The target was a transposase helix-turn-helix domain-containing protein.

Target sequence: MKNPLHYIHKYPHRTKRLLGIDFQQFLQLLEQAELSHTERQAELERQKVRINAKGGGRKPLLSVAEEVCLCLFYLRHYPTFEVLGLQFGVSKTEANDTVHYWLKILRVLLPASLRRTCGIKKQ

Starting nanobody, numbered sequentially along the chain: QLQLVESGGGLVQAGGSMRLSCAASGSLGDAEYGWHRQAPGKQRELVAAIYRRVTYYDDSVKGRFTISRDNTKNTVYLQMNSLKVEDTAVYYCARYDLDPSGREYWGQGTQVTVSS

Modelled complex:
Amino acid sequence: MKNPLHYIHKYPHRTKRLLGIDFQQFLQLLEQAELSHTERQAELERQKVRINAKGGGRKPLLSVAEEVCLCLFYLRHYPTFEVLGLQFGVSKTEANDTVHYWLKILRVLLPASLRRTCGIKKQ
Amino acid sequence: QLQLVESGGGLVQAGGSMRLSCAASGSLGDAEYGWHRQAPGKQRELVAAIYRRVTYYDDSVKGRFTISRDNTKNTVYLQMNSLKVEDTAVYYCARYDLDPSGREYWGQGTQVTVSS
């Protein structure tokens, strides 16, 4: 089953409906997200903190692009974490952790107007 | 009107390599380009896409296919390595404009046939 990242590359005009920002905004966000992710991983390594502590280090199942897409999809639709995990091929725990990790980063990366559009605004 | 013309398809043995080209009639511009394929009896599916330096690959082709663009030649490429019989399809080049028009452009397609 193809995940939502596949669909927005196949149907870019549907991105705003699916994720709350348009395709160009999503792709520009991904460039910044890769940099922020690299910086955070380097900081955690300096502190000797493992990000995925389930019995040691494991290769992530999702790319940065898929994880950002997952987080935006969650904020747009508010599916249960089980449904979100099904949509992206991960467990509900992994989906939950992914949302919480990226929400912190996206609040910094996105300007206020786009945070509202993506549903990062508390109302 | 911008036109896209695919070339480079043909017959190739399984395990072989092939490079597809998509020549645009004008500047590639600030748009997303993608390669799609349609096998007999199946729906068209996205294979790979590129916007600036950001690439996307379907899981079925990751590590085997590489999309690239050359702005000086107004051409987008799909390098296909380790070809499998299931890669047999008509391959189409597409462009998606990212301005509010959201205009899409499609080429005519080029046949790729992978024999065992």

All structures and effects on binding described here were computed, not measured.

Round 1 introduced R52T+D58E+Y96R, a predicted gain that made this variant the reference, the design on which further replacements were built. In CDR2, R52 had only grazed the target, whereas T52 lay against target E31 and hydrogen-bonded to it. E58 kept the salt bridge that D58 had made with target K2. In CDR3, R96 retained the tyrosine's contact with target P12 but gave up target F23. No single replacement could be credited.

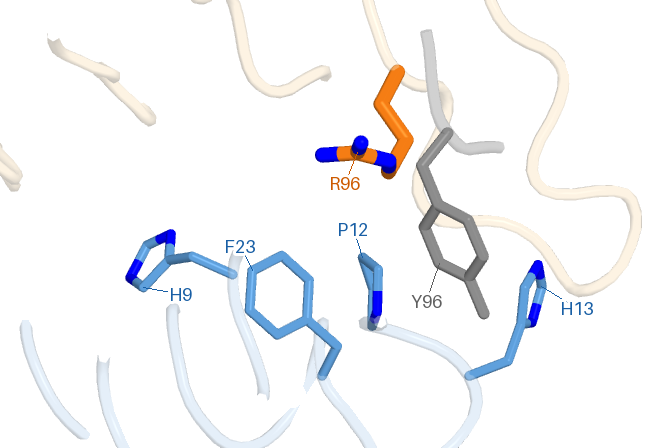
Y96R beside target H9, P12, H13 and F23, with the old side chain in gray, the new one in orange and target residues in blue. Dashes in these pictures mark polar contacts in a single prediction; the discussion ignores those that don't recur across predictions.

In round 2, T52R put the original arginine back, and predicted affinity increased. This time R52 rested against target E31 and formed a salt bridge with it, plausibly a better match for that carboxylate than threonine's neutral hydroxyl. The variant became the reference, carrying forward only D58E+Y96R relative to the start.

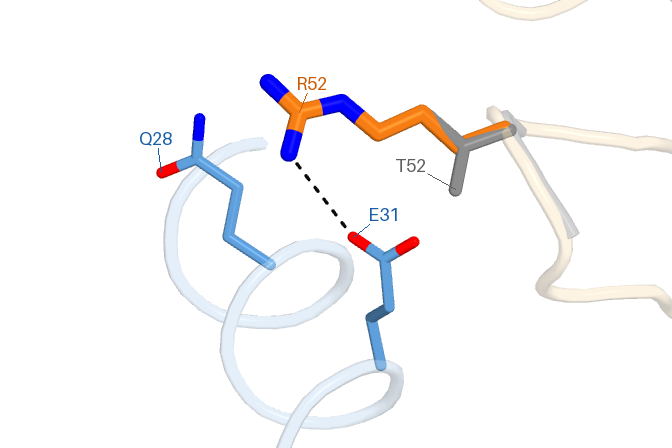
T52R with target Q28 and E31.

Round 3 combined E32H+Y51L+L98S and produced a much poorer predicted binder. In the reference, E32 of CDR1 touched target F23, Y51 of CDR2 covered target L27 and Q28, and L98 of CDR3 sat against target F23, Q24 and L27. The variant could not be placed reliably on the target. Shrinking two side chains over this partly hydrophobic patch may have cost too much packing, though the individual effects could not be separated.

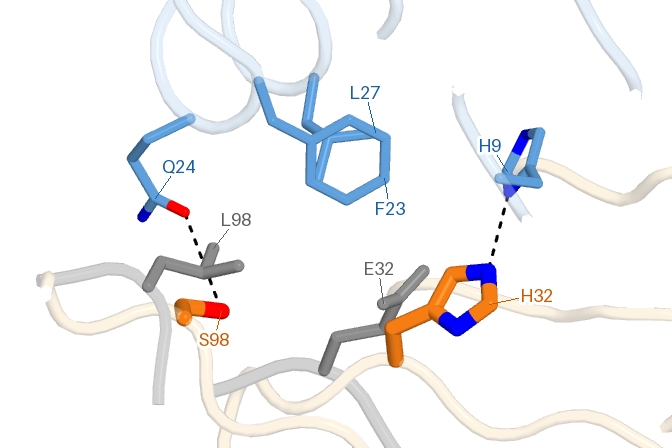
E32H and L98S near target H9, F23, Q24 and L27.

E32R, in round 4, was predicted to be deleterious. The arginine kept the glutamate's contact with target F23 and added a hydrogen bond to target H9, so the contacts did not explain the loss. An extra hydrogen bond was no guarantee of a better design, and E32 stayed.

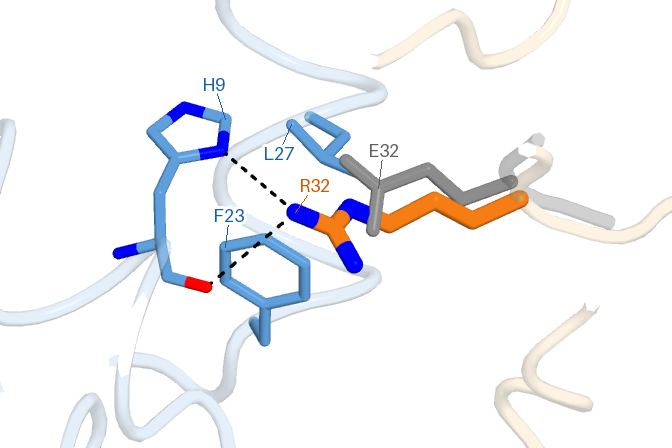
E32R alongside target H9, F23 and L27.

With L98I in round 5, predicted affinity decreased. Leucine had reached target F23, Q24 and L27, while isoleucine kept only Q24. The two side chains are the same size, but isoleucine branches closer to the backbone, and that shape apparently fitted the two hydrophobic partners less well.

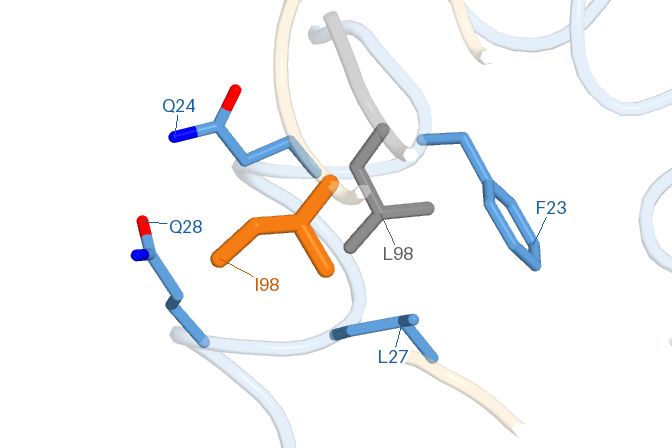
L98I facing target F23, Q24, L27 and Q28.

Round 6 tried Y56T, which gave a large predicted loss. This CDR2 tyrosine had lain across L5, H6 and H9 on a target helix and hydrogen-bonded to H6. Threonine still touched L5 and H9 but lost both interactions with H6. Hydrogen bonds appeared elsewhere, from binder E32 to target H9, binder Q43 to target K10, and binder R96 to the backbone of target H9. They evidently did not make up for the missing tyrosine.

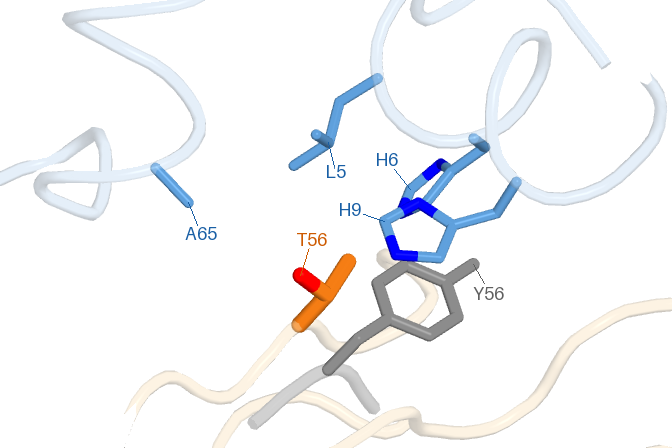
Y56T with target L5, H6, H9 and A65.

R96F was predicted to be strongly deleterious in round 7. Arginine had leaned on target P12, and with phenylalanine there was no convincing binding arrangement. Ring bulk alone was an unlikely cause, since the starting design had accommodated tyrosine here. A polar tip, which arginine and tyrosine share and phenylalanine lacks, may have mattered.

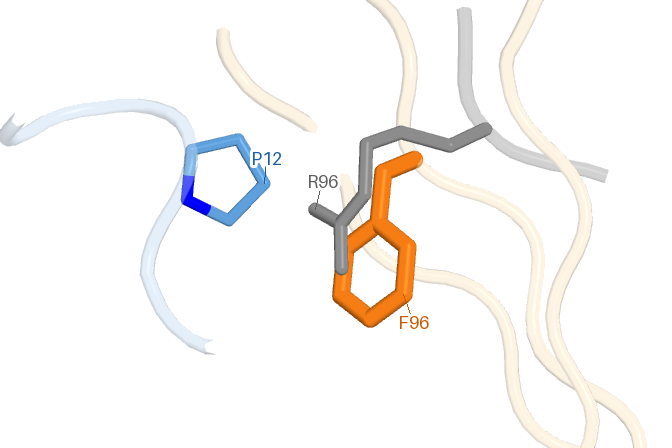
R96F next to target P12.

Round 8 reversed a charge with E58R, and predicted affinity fell sharply. The glutamate had formed a salt bridge with target K2, while the variant's position on the target was uncertain. Both aspartate and glutamate had paired with this lysine, so the likely problem was trading an attraction for repulsion between two positive charges.

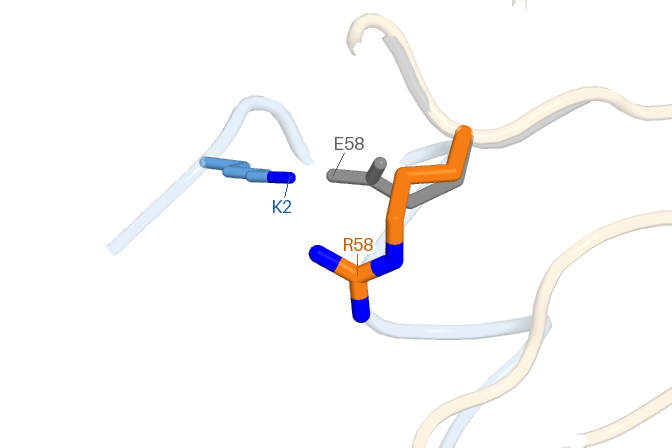
E58R near target K2, with the variant overlaid on the reference pose.

Y56R+R96T+L98T made a far poorer predicted binder in round 9. It removed the ring lying on target L5, H6 and H9, shortened the side chain touching target P12, and put a small polar residue where leucine had met target F23, Q24 and L27. No dependable complex emerged, and any of the three replacements could have contributed.

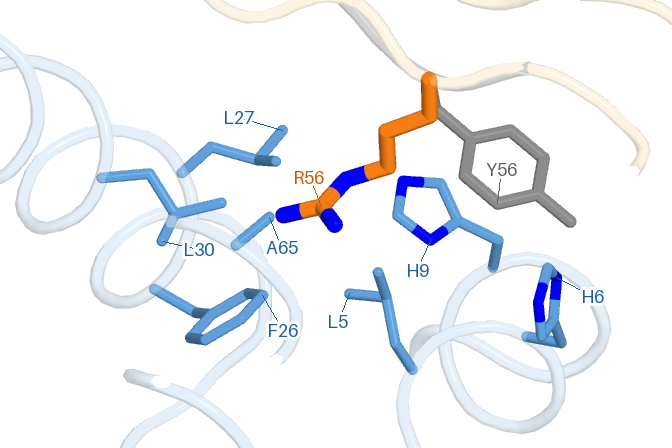
Y56R overlaid on the reference pose, among target residues including L5, H6 and H9.

In round 10, V54L brought a large predicted loss. The CDR2 valine had nestled against target L30 and E31, but the leucine variant found no well-defined fit. Both residues are hydrophobic, which suggested that this spot on the target helix had little room for a longer, differently branched side chain.

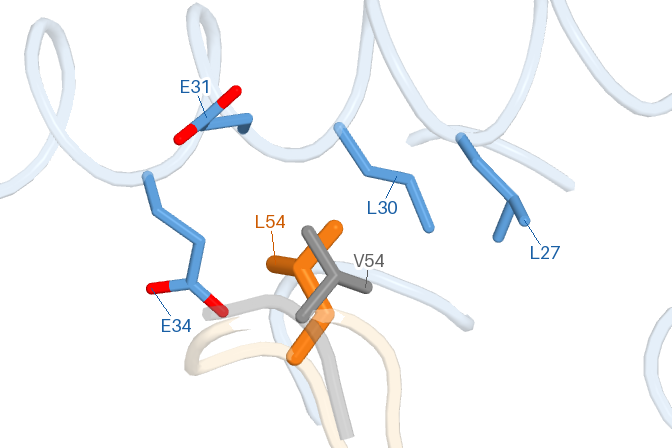
V54L beside target L27, L30, E31 and E34.

Round 11 tested Y56S, and predicted affinity decreased steeply. The variant's contacts could not be assigned with confidence. Serine offers a hydroxyl, as tyrosine does, but holds it close to the backbone. It probably could neither span target L5, H6 and H9 nor reproduce the hydrogen bond to H6.

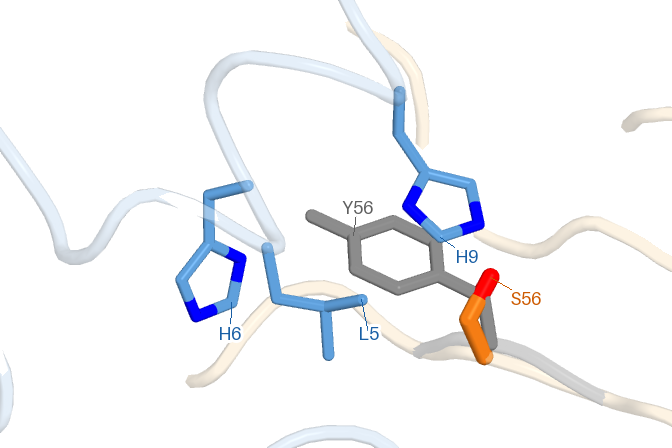
Y56S superimposed on the reference pose, with target L5, H6 and H9.

Y51D, the replacement in round 12, was predicted to be highly deleterious. Tyrosine had provided a broad surface against target L27 and Q28, and the aspartate variant lacked a reliable placement. A short, charged side chain would be expected to cover a leucine poorly and to be costly to remove from water.

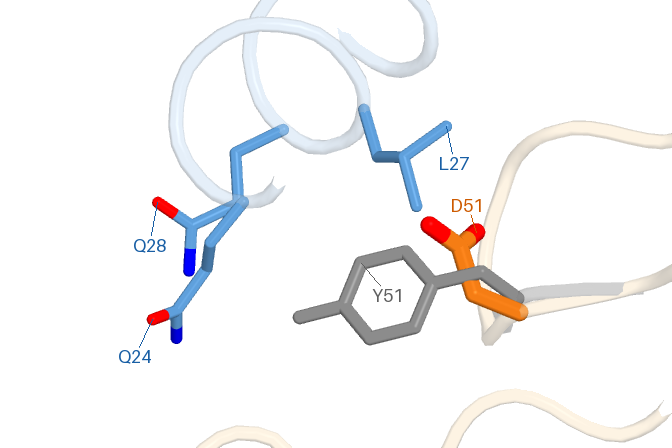
Y51D laid over the reference pose, with target Q24, L27 and Q28.

Round 13 altered CDR3 with R96Y+S101D+R103P, for a large predicted loss. Of the original three residues, only R96 had touched the target consistently, at P12, and the variant's binding mode was unresolved. Tyrosine at position 96 had been compatible with the starting interface, so the added negative charge or the rigid proline may have disturbed the loop. Neither was tested alone.

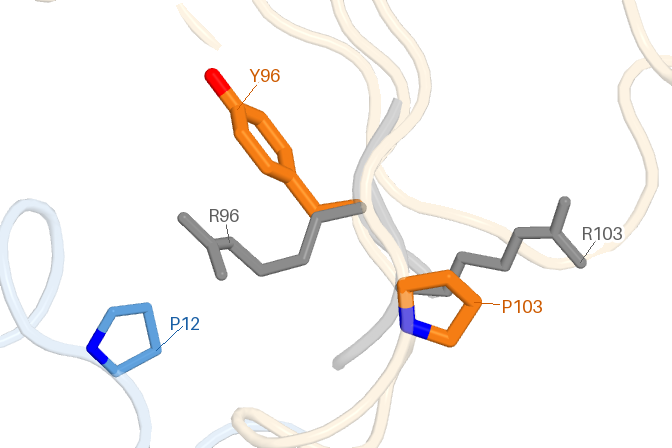
R96Y and R103P overlaid on the reference pose, with target P12.

After Y56G in round 14, the nanobody was a much poorer predicted binder. Glycine left no side chain to meet target L5, H6 and H9, and no trustworthy arrangement was found. Together with the threonine and serine results, this pointed to a need for tyrosine's size and reach.

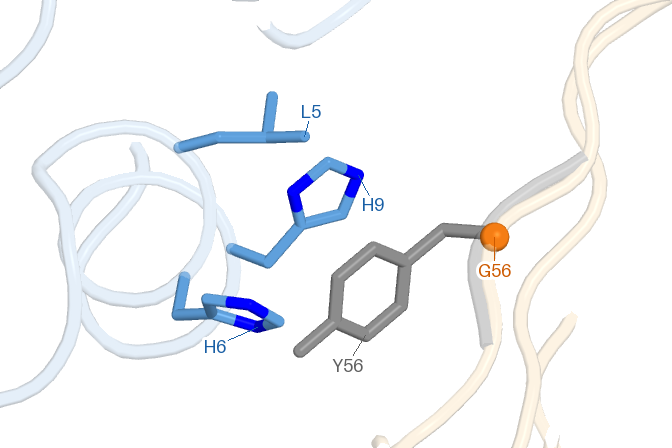
Y56G placed on the reference pose, near target L5, H6 and H9.

Round 15 made Y51T+Y56F+Y57A in CDR2, and predicted affinity dropped greatly. F56 retained a ring but lacked the hydroxyl for bonding to target H6, T51 offered less surface for target L27 and Q28, and A57 replaced a tyrosine that had only brushed target H6. The complex could not be modelled confidently. With three tyrosines changed together, it remained unclear whether phenylalanine alone would serve at position 56.

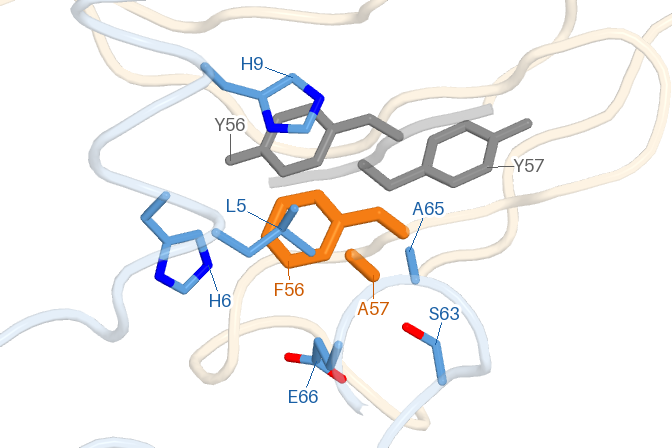
Y56F and Y57A with target L5, H6, H9, S63, A65 and E66.

In round 16, G102Y gave a large predicted gain. The CDR3 glycine had made no lasting contact, whereas tyrosine settled against target P12, H13 and F23. Aromatic rings pack well against proline, histidine and other aromatics, so the benefit probably came from covering this surface without sacrificing an existing contact side chain. Binder R96 also gained a hydrogen bond to the backbone of target H9. This variant became the reference.

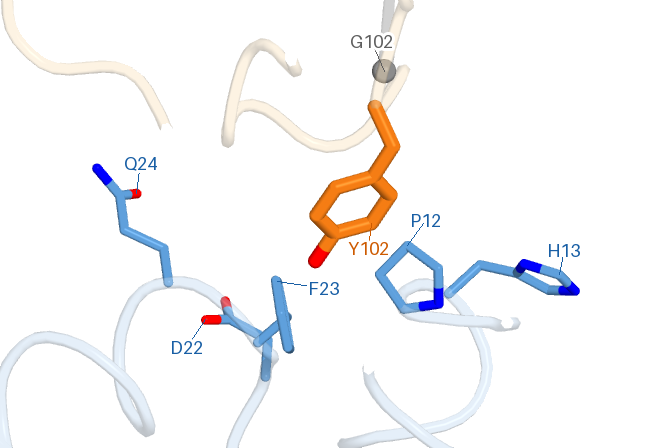
G102Y among target P12, H13, D22, F23 and Q24.

Round 17 introduced E32Y, which was predicted to be strongly deleterious. Glutamate had rested against target F23, and the tyrosine variant had no clear binding mode. With binder L98 and Y102 already around that phenylalanine, another ring may have caused crowding. That would also fit the earlier predicted loss with bulky arginine at position 32, though the contacts did not establish a cause.

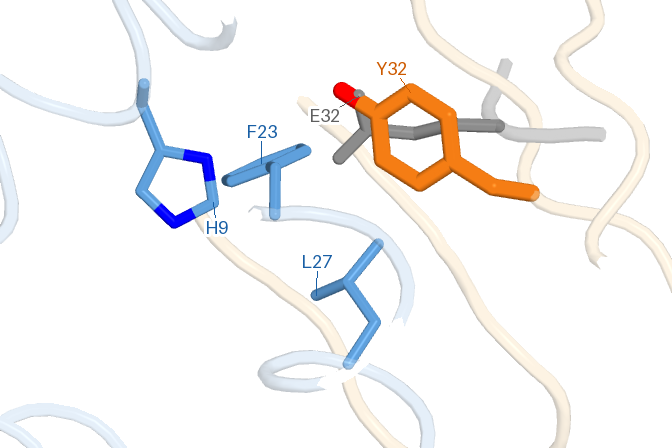
E32Y near target H9, F23 and L27.

The best design overall came from round 16. It carried D58E+Y96R+G102Y and was a far better predicted binder than the starting nanobody, with a confidently modelled interface.

Final sequence: QLQLVESGGGLVQAGGSMRLSCAASGSLGDAEYGWHRQAPGKQRELVAAIYRRVTYYEDSVKGRFTISRDNTKNTVYLQMNSLKVEDTAVYYCARRDLDPSYREYWGQGTQVTVSS

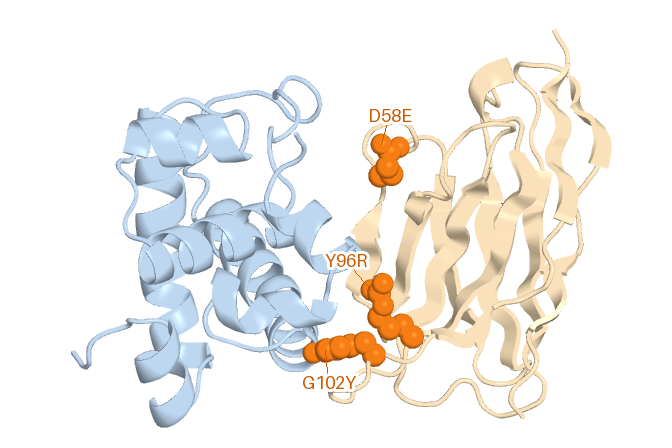
The whole final complex, with the target in pale blue, the binder in pale orange and the side chains of D58E+Y96R+G102Y as orange spheres.

For this target, the predictions favored tyrosines laid across its helices: binder Y56 on target L5, H6 and H9, binder Y51 on target L27 and Q28, and binder Y102 on target P12, H13 and F23. The first two also hydrogen-bonded to target H6 and Q28, respectively. Aliphatic contacts were sensitive to shape, with valine preferred at binder position 54 against target L30 and E31, and leucine at 98 against target F23, Q24 and L27.

Around that packing, the predictions favored complementary charges, namely an acid at binder position 58 for target K2 and arginine at 52 for target E31. They also favored keeping binder E32 beside target F23, and binder R96 against target P12 and the H9 backbone. In the framework, L46 touched target H9 and K62 paired with target E66, which also lay near the like charge of binder D59, but none of these positions was varied.

The changes to avoid, according to the predictions, were shrinking binder Y51 or Y56, reversing the charge at 58, enlarging 32 or 54, and placing phenylalanine at 96 or isoleucine at 98. The clearest predicted gain came from leaving the established contacts intact and adding an aromatic side chain at an unused CDR3 position beside them.